The site on this AlpA family phage regulatory protein from Chryseobacterium poses a mixed chemical problem: a binder must cover hydrophobic side chains while satisfying nearby hydroxyls, lysines and exposed backbone groups. The binder here is a 118-residue nanobody. All structures and binding effects are computed predictions, and none is an experimental measurement.

Target sequence: MQENRYMDLNSLIKYIPFTKATIYSKVNRNQIPFKKIGKKLIFSKEEIDRWIDEGGKMKKEVKIPVLVV

Starting nanobody: QVQLQESGGGLVQAGGSLRLSCAASGTTISTYDVGWYRQAPGKERELVAGIGSGGSTDYADSVKSRFTISRDNAKNTVYLQMNSLKPEDTAVYYCAAITPGYNVRLYWGQGTQVTVSS

Predicted starting complex, target first:
């Protein structure tokens, strides 16, 4: 089993049943975790899995004076 | 509780047609993105076709022009019309649905077997 994988858009729609149109809409609205390198969208499998597990909630900016890791 | 039930699979000769149905209960599927996936023995699951709540569609290149995904909201059902079937289309076909809104929930059906004989 592979972890820490990154997916492009075509790989993402093979992984979860969003259409490309839905993915683009969520990217434009900052409603899905993504990274953009040039024109290319990439998605961390770990971040996507966590995002689904949390019900689609986006991470809030966190201003914690001390990070407990 | 939300359930997806696939039906319409079976044995068909090459060149034939089948229509798969994904009927939802416990929710109204009209607001979901829905995908048909398939998995043949020893292979990874692959996307076949997807339909968004707004009507957009995606197709795998291998099935483009032969398969059509559609939605009947009155029957709370998503269909996959499969024409010009080939032996390589043999697989278990799964329906999957995901809400596109704030509260993302992902559901999978149990699968229906499609076998295409030459």
């Amino acid at each position: 089993m592979q972890e820490n994988r990154y997916m492009d858009l075509n790989s993402l729609i093979k992984y979860i049943p969003f259409t490309k149109a839905t993915i683009y809409s969520k990217v434009n609205r900052n409603q899905i975790p993504f990274k953009k390198i040039g024109k290319k969208l990439i998605f961390s499998k770990e971040e996507i899995d966590r995002w689904i597990d949390e019900g689609g909630k986006m991470k809030k900016e966190v201003k914690i004076p001390v990070l407990v890791v | 509780q939300v359930q997806l039930q696939e039906s319409g699979g079976g044995l068909v000769q090459a060149g034939g047609s089948l229509r798969l149905s994904c009927a939802a209960s416990g929710t109204t599927i009209s607001t979901y993105d829905v995908g048909w996936y398939r998995q043949a023995p020893g292979k990874e699951r692959e996307l076949v076709a997807g339909i968004g709540s707004g009507g957009s569609t995606d197709y795998a290149d291998s099935v483009k022009s032969r398969f059509t995904i559609s939605r009947d909201n009155a029957k709370n059902t998503v269909y996959l019309q499969m024409n010009s079937l080939k032996p390589e289309d043999t697989a278990v076909y799964y329906c999957a649905a995901i809400t596109p809104g704030y509260n993302v929930r992902l559901y999978w059906g149990q699968g229906t077997q499609v076998t295409v004989s030459s």

Numbering is sequential along each chain. Initially, the binder's Asp33, Ser56 and Asp58 meet the target around Thr19, framework Tyr37 and Leu47 cover target Ile13 and Lys14, and CDR3 reaches target Pro17, Phe18, Lys26, Trp51 and Gly55. Each trial mutates the binder and is compared with the parent sequence, the best design so far.

## Trial 1: position 102

Tyr102 to Gly, in CDR3, is predicted to enhance binding greatly. The tyrosine only grazes target Gln31, Gly55, Gly56 and Lys57, and glycine stays near both glycines. Binder Asp58 gains contact with target Ile13, while hydrogen bonds from Asp33 to target Thr19 and Gly101 to target Lys26 are lost. Glycine may let the loop settle more comfortably. The mutation is carried forward.

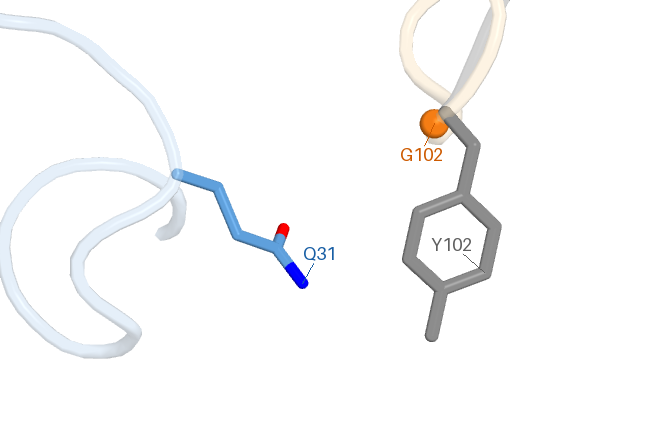
Tyr102 to Gly with target Gln31; close-ups show old side chains in gray, new ones in orange and target residues in blue. Dashes in these pictures mark polar contacts in a single prediction; only those that persist from model to model count as bonds in the text.

## Trial 2: position 100

Pro100 to Leu, also in CDR3, probably brings a gain in affinity, according to the model. Both residues hydrogen-bond to target Lys26 through their backbone, so the contacts offer no explanation, although removing the proline ring may relax the loop. Leu100 joins the parent sequence.

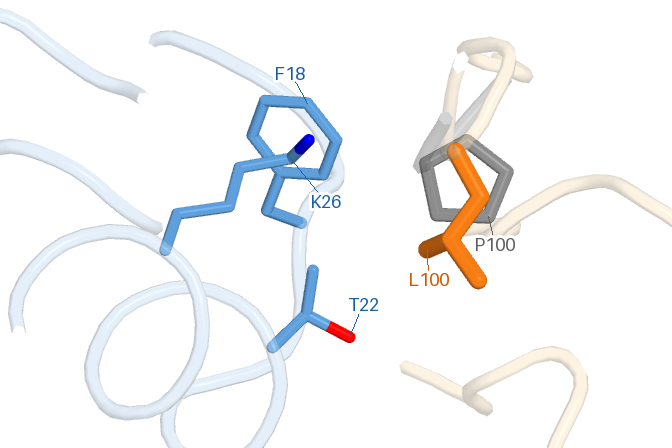
Pro100 to Leu with target Phe18, Thr22 and Lys26.

## Trial 3: position 58

The computed change in binding for Asp58 to Gln, in CDR2, is a decrease. Aspartate rests against target Thr19 and Lys20 and hydrogen-bonds to the Lys20 backbone. The longer, neutral glutamine keeps only the Thr19 contact, and binder Ser56 loses its hydrogen bond to that threonine.

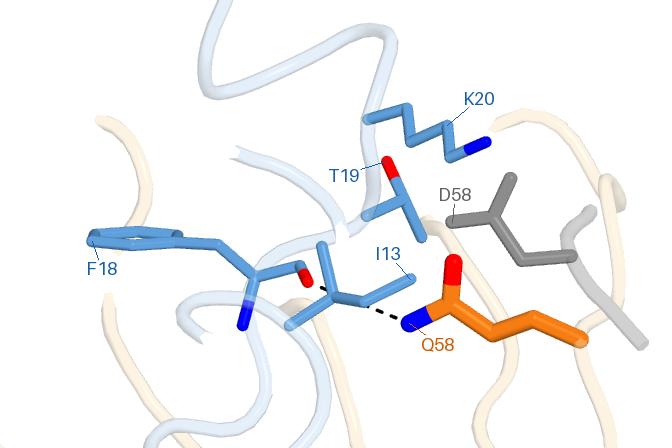
Asp58 to Gln with target Ile13, Phe18, Thr19 and Lys20.

## Trial 4: position 35

With Gly35 to Phe, in CDR1, predicted binding gets much worse. Glycine lies just within reach of target Pro17, and the variant cannot be placed reliably on the target. There is probably no room for an aromatic ring.

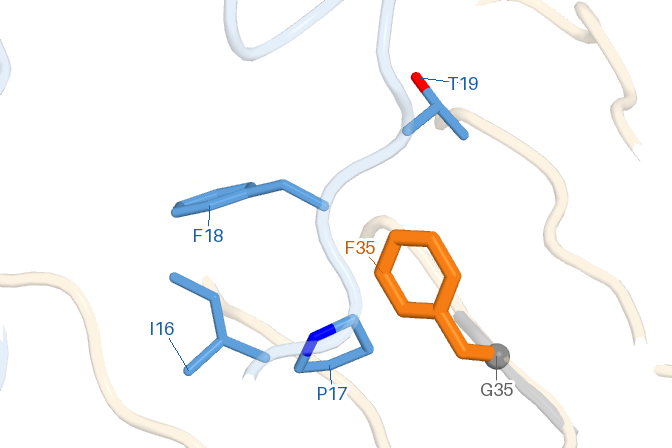
Gly35 to Phe, overlaid on the earlier pose, with target Ile16, Pro17, Phe18 and Thr19.

## Trial 5: position 50

Introducing Gly50 to Pro into CDR2 lowers the modelled affinity. Either residue only brushes target Thr19, but the binder's Ser56 and Asp58 lose contact with that threonine, and Asp33 no longer nestles against target Thr22. Proline may distort the surrounding polar arrangement.

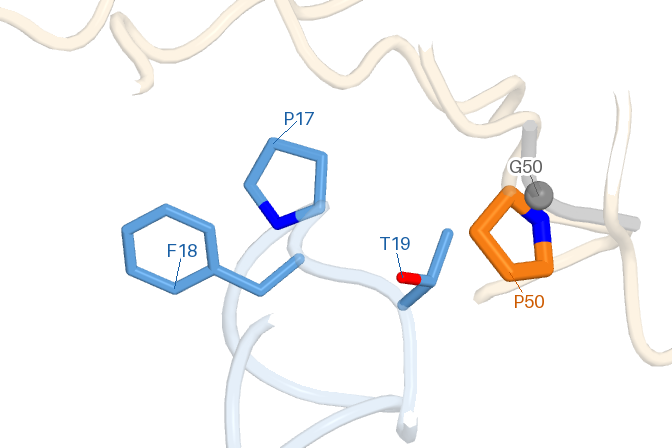
Gly50 to Pro with target Pro17, Phe18 and Thr19.

## Trial 6: positions 31 and 100

For the variant combining Thr31 to Ile (CDR1) and Leu100 to Ala (CDR3), binding is expected to be stronger than the parent's. Position 31 makes no lasting target contact with either residue, and alanine retains the backbone hydrogen bond to target Lys26. The contacts neither explain the gain nor assign it to one mutation. Both are carried forward.

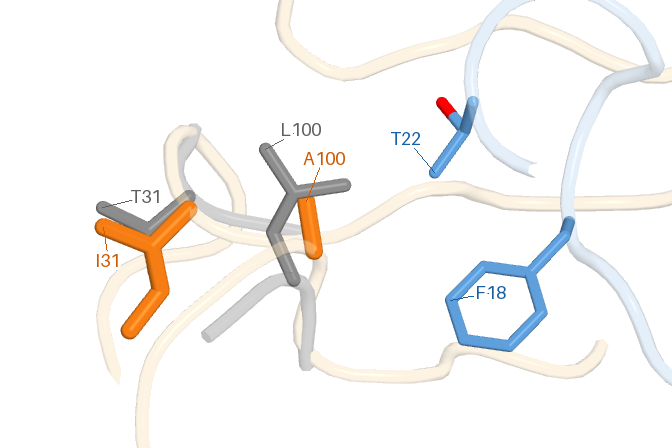
Leu100 to Ala and Thr31 to Ile with target Phe18 and Thr22.

## Trial 7: position 58

Asp58 to Asn is predicted to reduce binding. Asparagine preserves the hydrogen bond to the target's Lys20 backbone but loses the close fit against Thr19 and Lys20. Since its size is nearly that of aspartate, the negative charge probably matters beside this lysine.

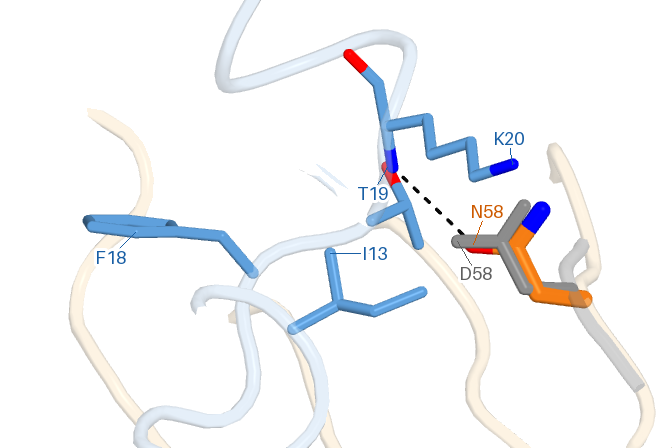
Asp58 to Asn with target Ile13, Phe18, Thr19 and Lys20.

## Trial 8: position 105

Arg105 to Glu, in CDR3, probably causes a large loss in predicted affinity. Arginine skims target Gly55, whereas glutamate finds no persistent partner. So marginal a contact hardly explains the loss; arginine may instead support the loop's conformation.

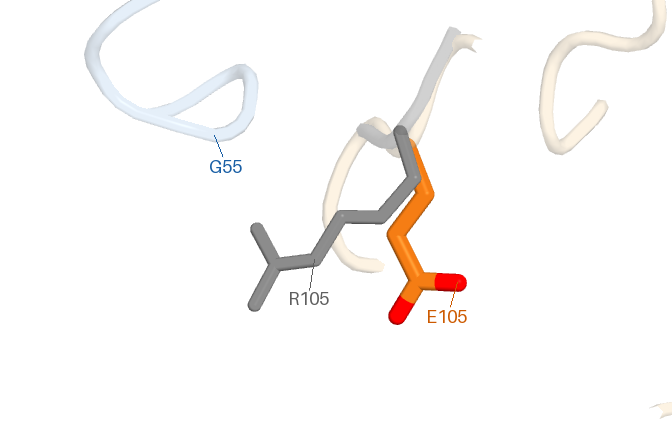
Arg105 to Glu with target Gly55.

## Trial 9: positions 56 and 103

The computed effect of Ser56 to Leu (CDR2) with Asn103 to Asp (CDR3) is a large decrease in binding. Leucine lacks the hydroxyl that bonded to target Thr19 and makes no stable contact. Asp103 replaces a faint contact with target Gly55 by a salt bridge to target Lys57. That bridge does not rescue the pair, and the individual effects remain unresolved.

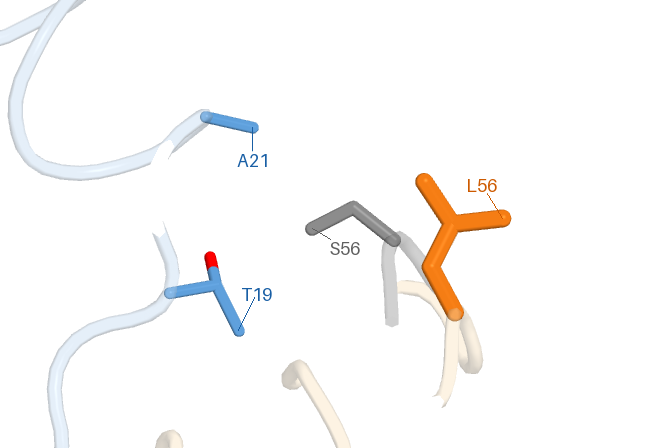
Ser56 to Leu with target Thr19 and Ala21.

## Trial 10: position 101

With Gly101 to His, in CDR3, predicted binding stays about where it was. Both residues make only glancing contact with target Lys26, suggesting that the ring is accommodated without adding anything. The parent sequence keeps glycine.

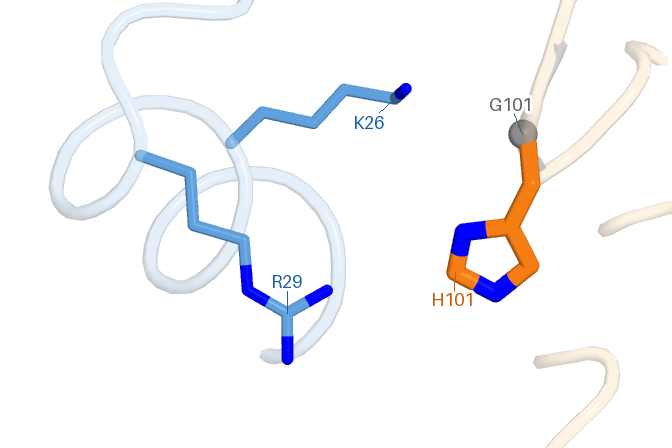
Gly101 to His with target Lys26 and Arg29.

## Trial 11: positions 50 and 102

Introducing Gly50 to Tyr and Gly102 to Tyr sharply lowers the modelled affinity. The glycines lie lightly against target Thr19 and Gly55, respectively, and the variant yields no trustworthy complex. Either ring could contribute: Tyr102 is disfavored in the first trial, and Tyr50 may crowd the target's Thr19.

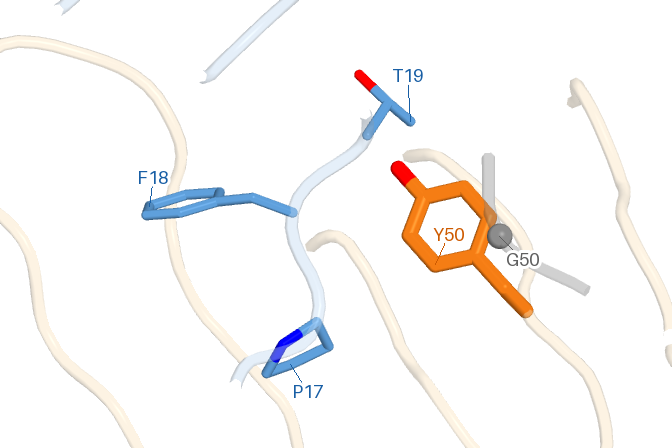
Gly50 to Tyr with target Pro17, Phe18 and Thr19.

## Trial 12: position 33

For the Asp33 to Ile variant, in CDR1, binding is expected to be far weaker than the parent's. Aspartate fits against target Phe18 and Thr22 and hydrogen-bonds to the Thr19 backbone and the Thr19 and Thr22 hydroxyls. The variant's placement is uncertain, but isoleucine's side chain cannot supply these bonds, which likely accounts for the loss.

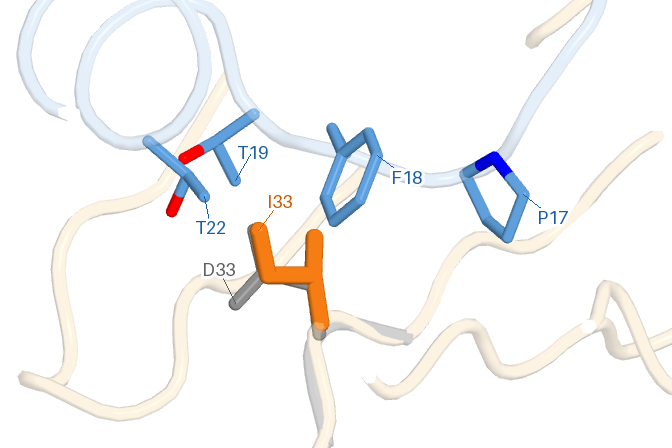
Asp33 to Ile, overlaid on the earlier pose, with target Pro17, Phe18, Thr19 and Thr22.

## Trial 13: position 58

Asp58 to Tyr is predicted to reduce binding severely. Tyrosine gives up target Thr19 and Lys20 and merely grazes Lys14. Binder Asp33 shifts its packing from target Thr22 to Thr19, and Ser56 loses its hydrogen bond. As with glutamine and asparagine, the missing carboxylate probably hurts, here compounded by bulk.

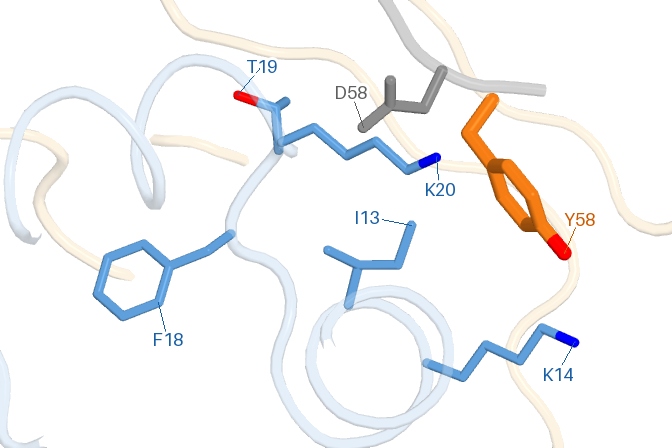
Asp58 to Tyr with target Ile13, Lys14, Phe18, Thr19 and Lys20.

## Trial 14: position 99

Thr99 to Tyr, in CDR3, probably means a large loss in affinity, by the model's estimate. Threonine lightly contacts target Phe18, while tyrosine has no regular contact with the target. This small difference leaves the size of the loss unexplained.

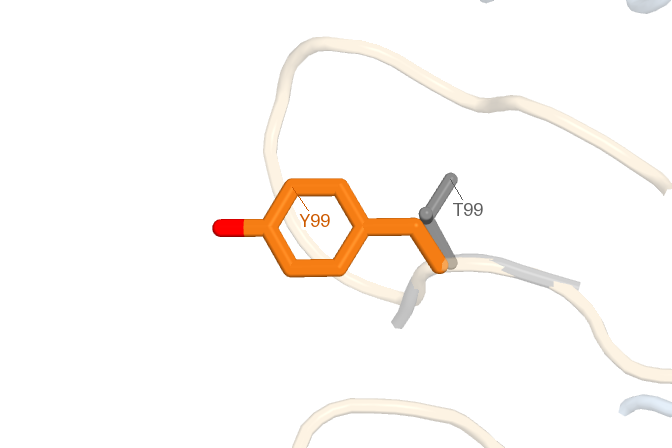
Thr99 to Tyr, with no target residue close enough to be drawn.

## Trial 15: positions 52 and 103

The computed change for Gly52 to Ile (CDR2) with Asn103 to Gln is a steep decrease in binding. The original residues sit at the edge of contact with target Thr19 and Gly55, respectively, and no dependable pose emerges for the variant. A branched side chain may crowd Thr19, but neither mutation is tested alone.

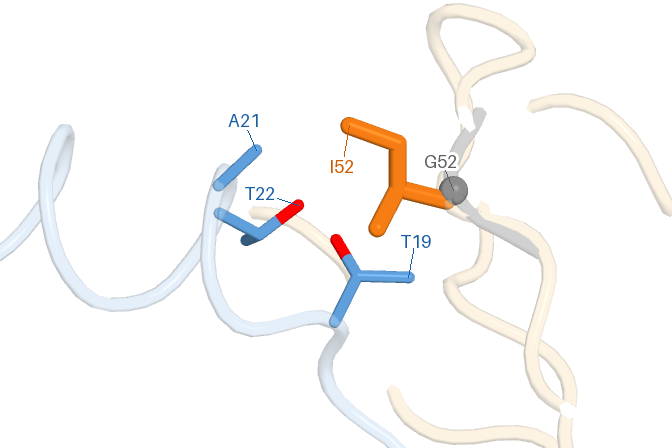
Gly52 to Ile, overlaid on the earlier pose, with target Thr19, Ala21 and Thr22.

## Trial 16: positions 103 and 105

With Asn103 to Leu and Arg105 to Leu, predicted binding gets much worse. Leu103 sits more closely against target Gly55 than asparagine does, while Leu105 loses arginine's slight contact there. The result echoes the earlier loss on replacing Arg105, although position 103 may also contribute.

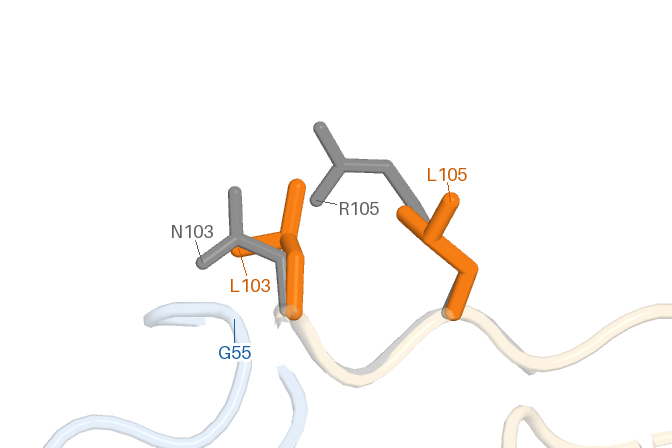
Asn103 to Leu and Arg105 to Leu with target Gly55.

## Trial 17: positions 100 and 103

Introducing Ala100 to Ser and Asn103 to Asp greatly lowers the modelled affinity. Serine keeps the backbone hydrogen bond to target Lys26, and aspartate, like asparagine, only brushes target Gly55, this time without a salt bridge. The contacts do not account for the loss.

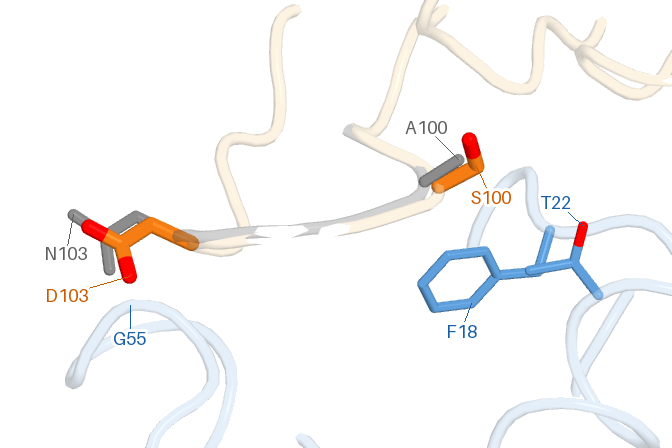
Ala100 to Ser and Asn103 to Asp with target Phe18, Thr22 and Gly55.

## Final design

The best design is that of trial 6, which carries Thr31 to Ile, Pro100 to Ala and Tyr102 to Gly. It is predicted to bind far better than the starting nanobody, with a confidently modelled interface.

Final sequence: QVQLQESGGGLVQAGGSLRLSCAASGTTISIYDVGWYRQAPGKERELVAGIGSGGSTDYADSVKSRFTISRDNAKNTVYLQMNSLKPEDTAVYYCAAITAGGNVRLYWGQGTQVTVSS

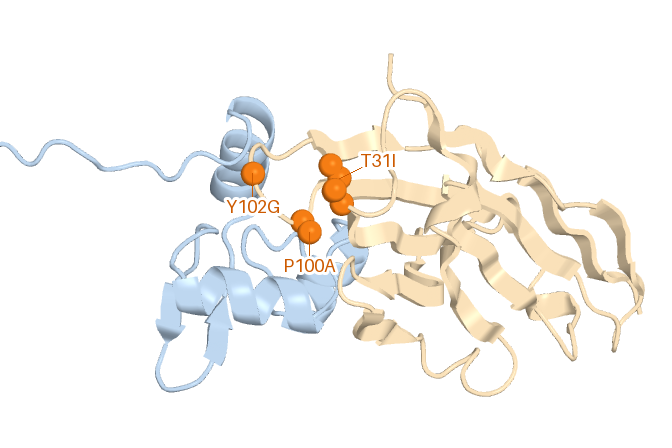
The final complex, with the target pale blue, the binder pale orange and side chains differing from the start as orange spheres.

## What the target asks of a binder

The predictions favor short polar side chains around target Thr19, Lys20 and Thr22: aspartates at binder positions 33 and 58 and, less certainly, serine at 56. They also favor glycine at nearby positions 35 and 50, and possibly 52, where space appears limited.

The largely hydrophobic remainder of the interface is untested by mutation. Binder Tyr37 hydrogen-bonds to the backbone of target Ile13 and Ile16, and Leu47 covers Ile13 and Lys14. The binder's Ala96, Ile98 and Leu106 surround target Pro17, while Val104 lies against target Trp51 and Ile52 and forms a backbone hydrogen bond with Gly55.

Elsewhere in CDR3, the predictions favor Gly102, Thr99, Arg105 and a nonpolar residue other than proline at position 100, whose backbone meets target Lys26. Retaining Asn103 is prudent, since every variant replacing it fares much worse, though always alongside another mutation. The changes to avoid are removing either aspartate, filling the tight glycine positions and placing tyrosine at 99 or 102.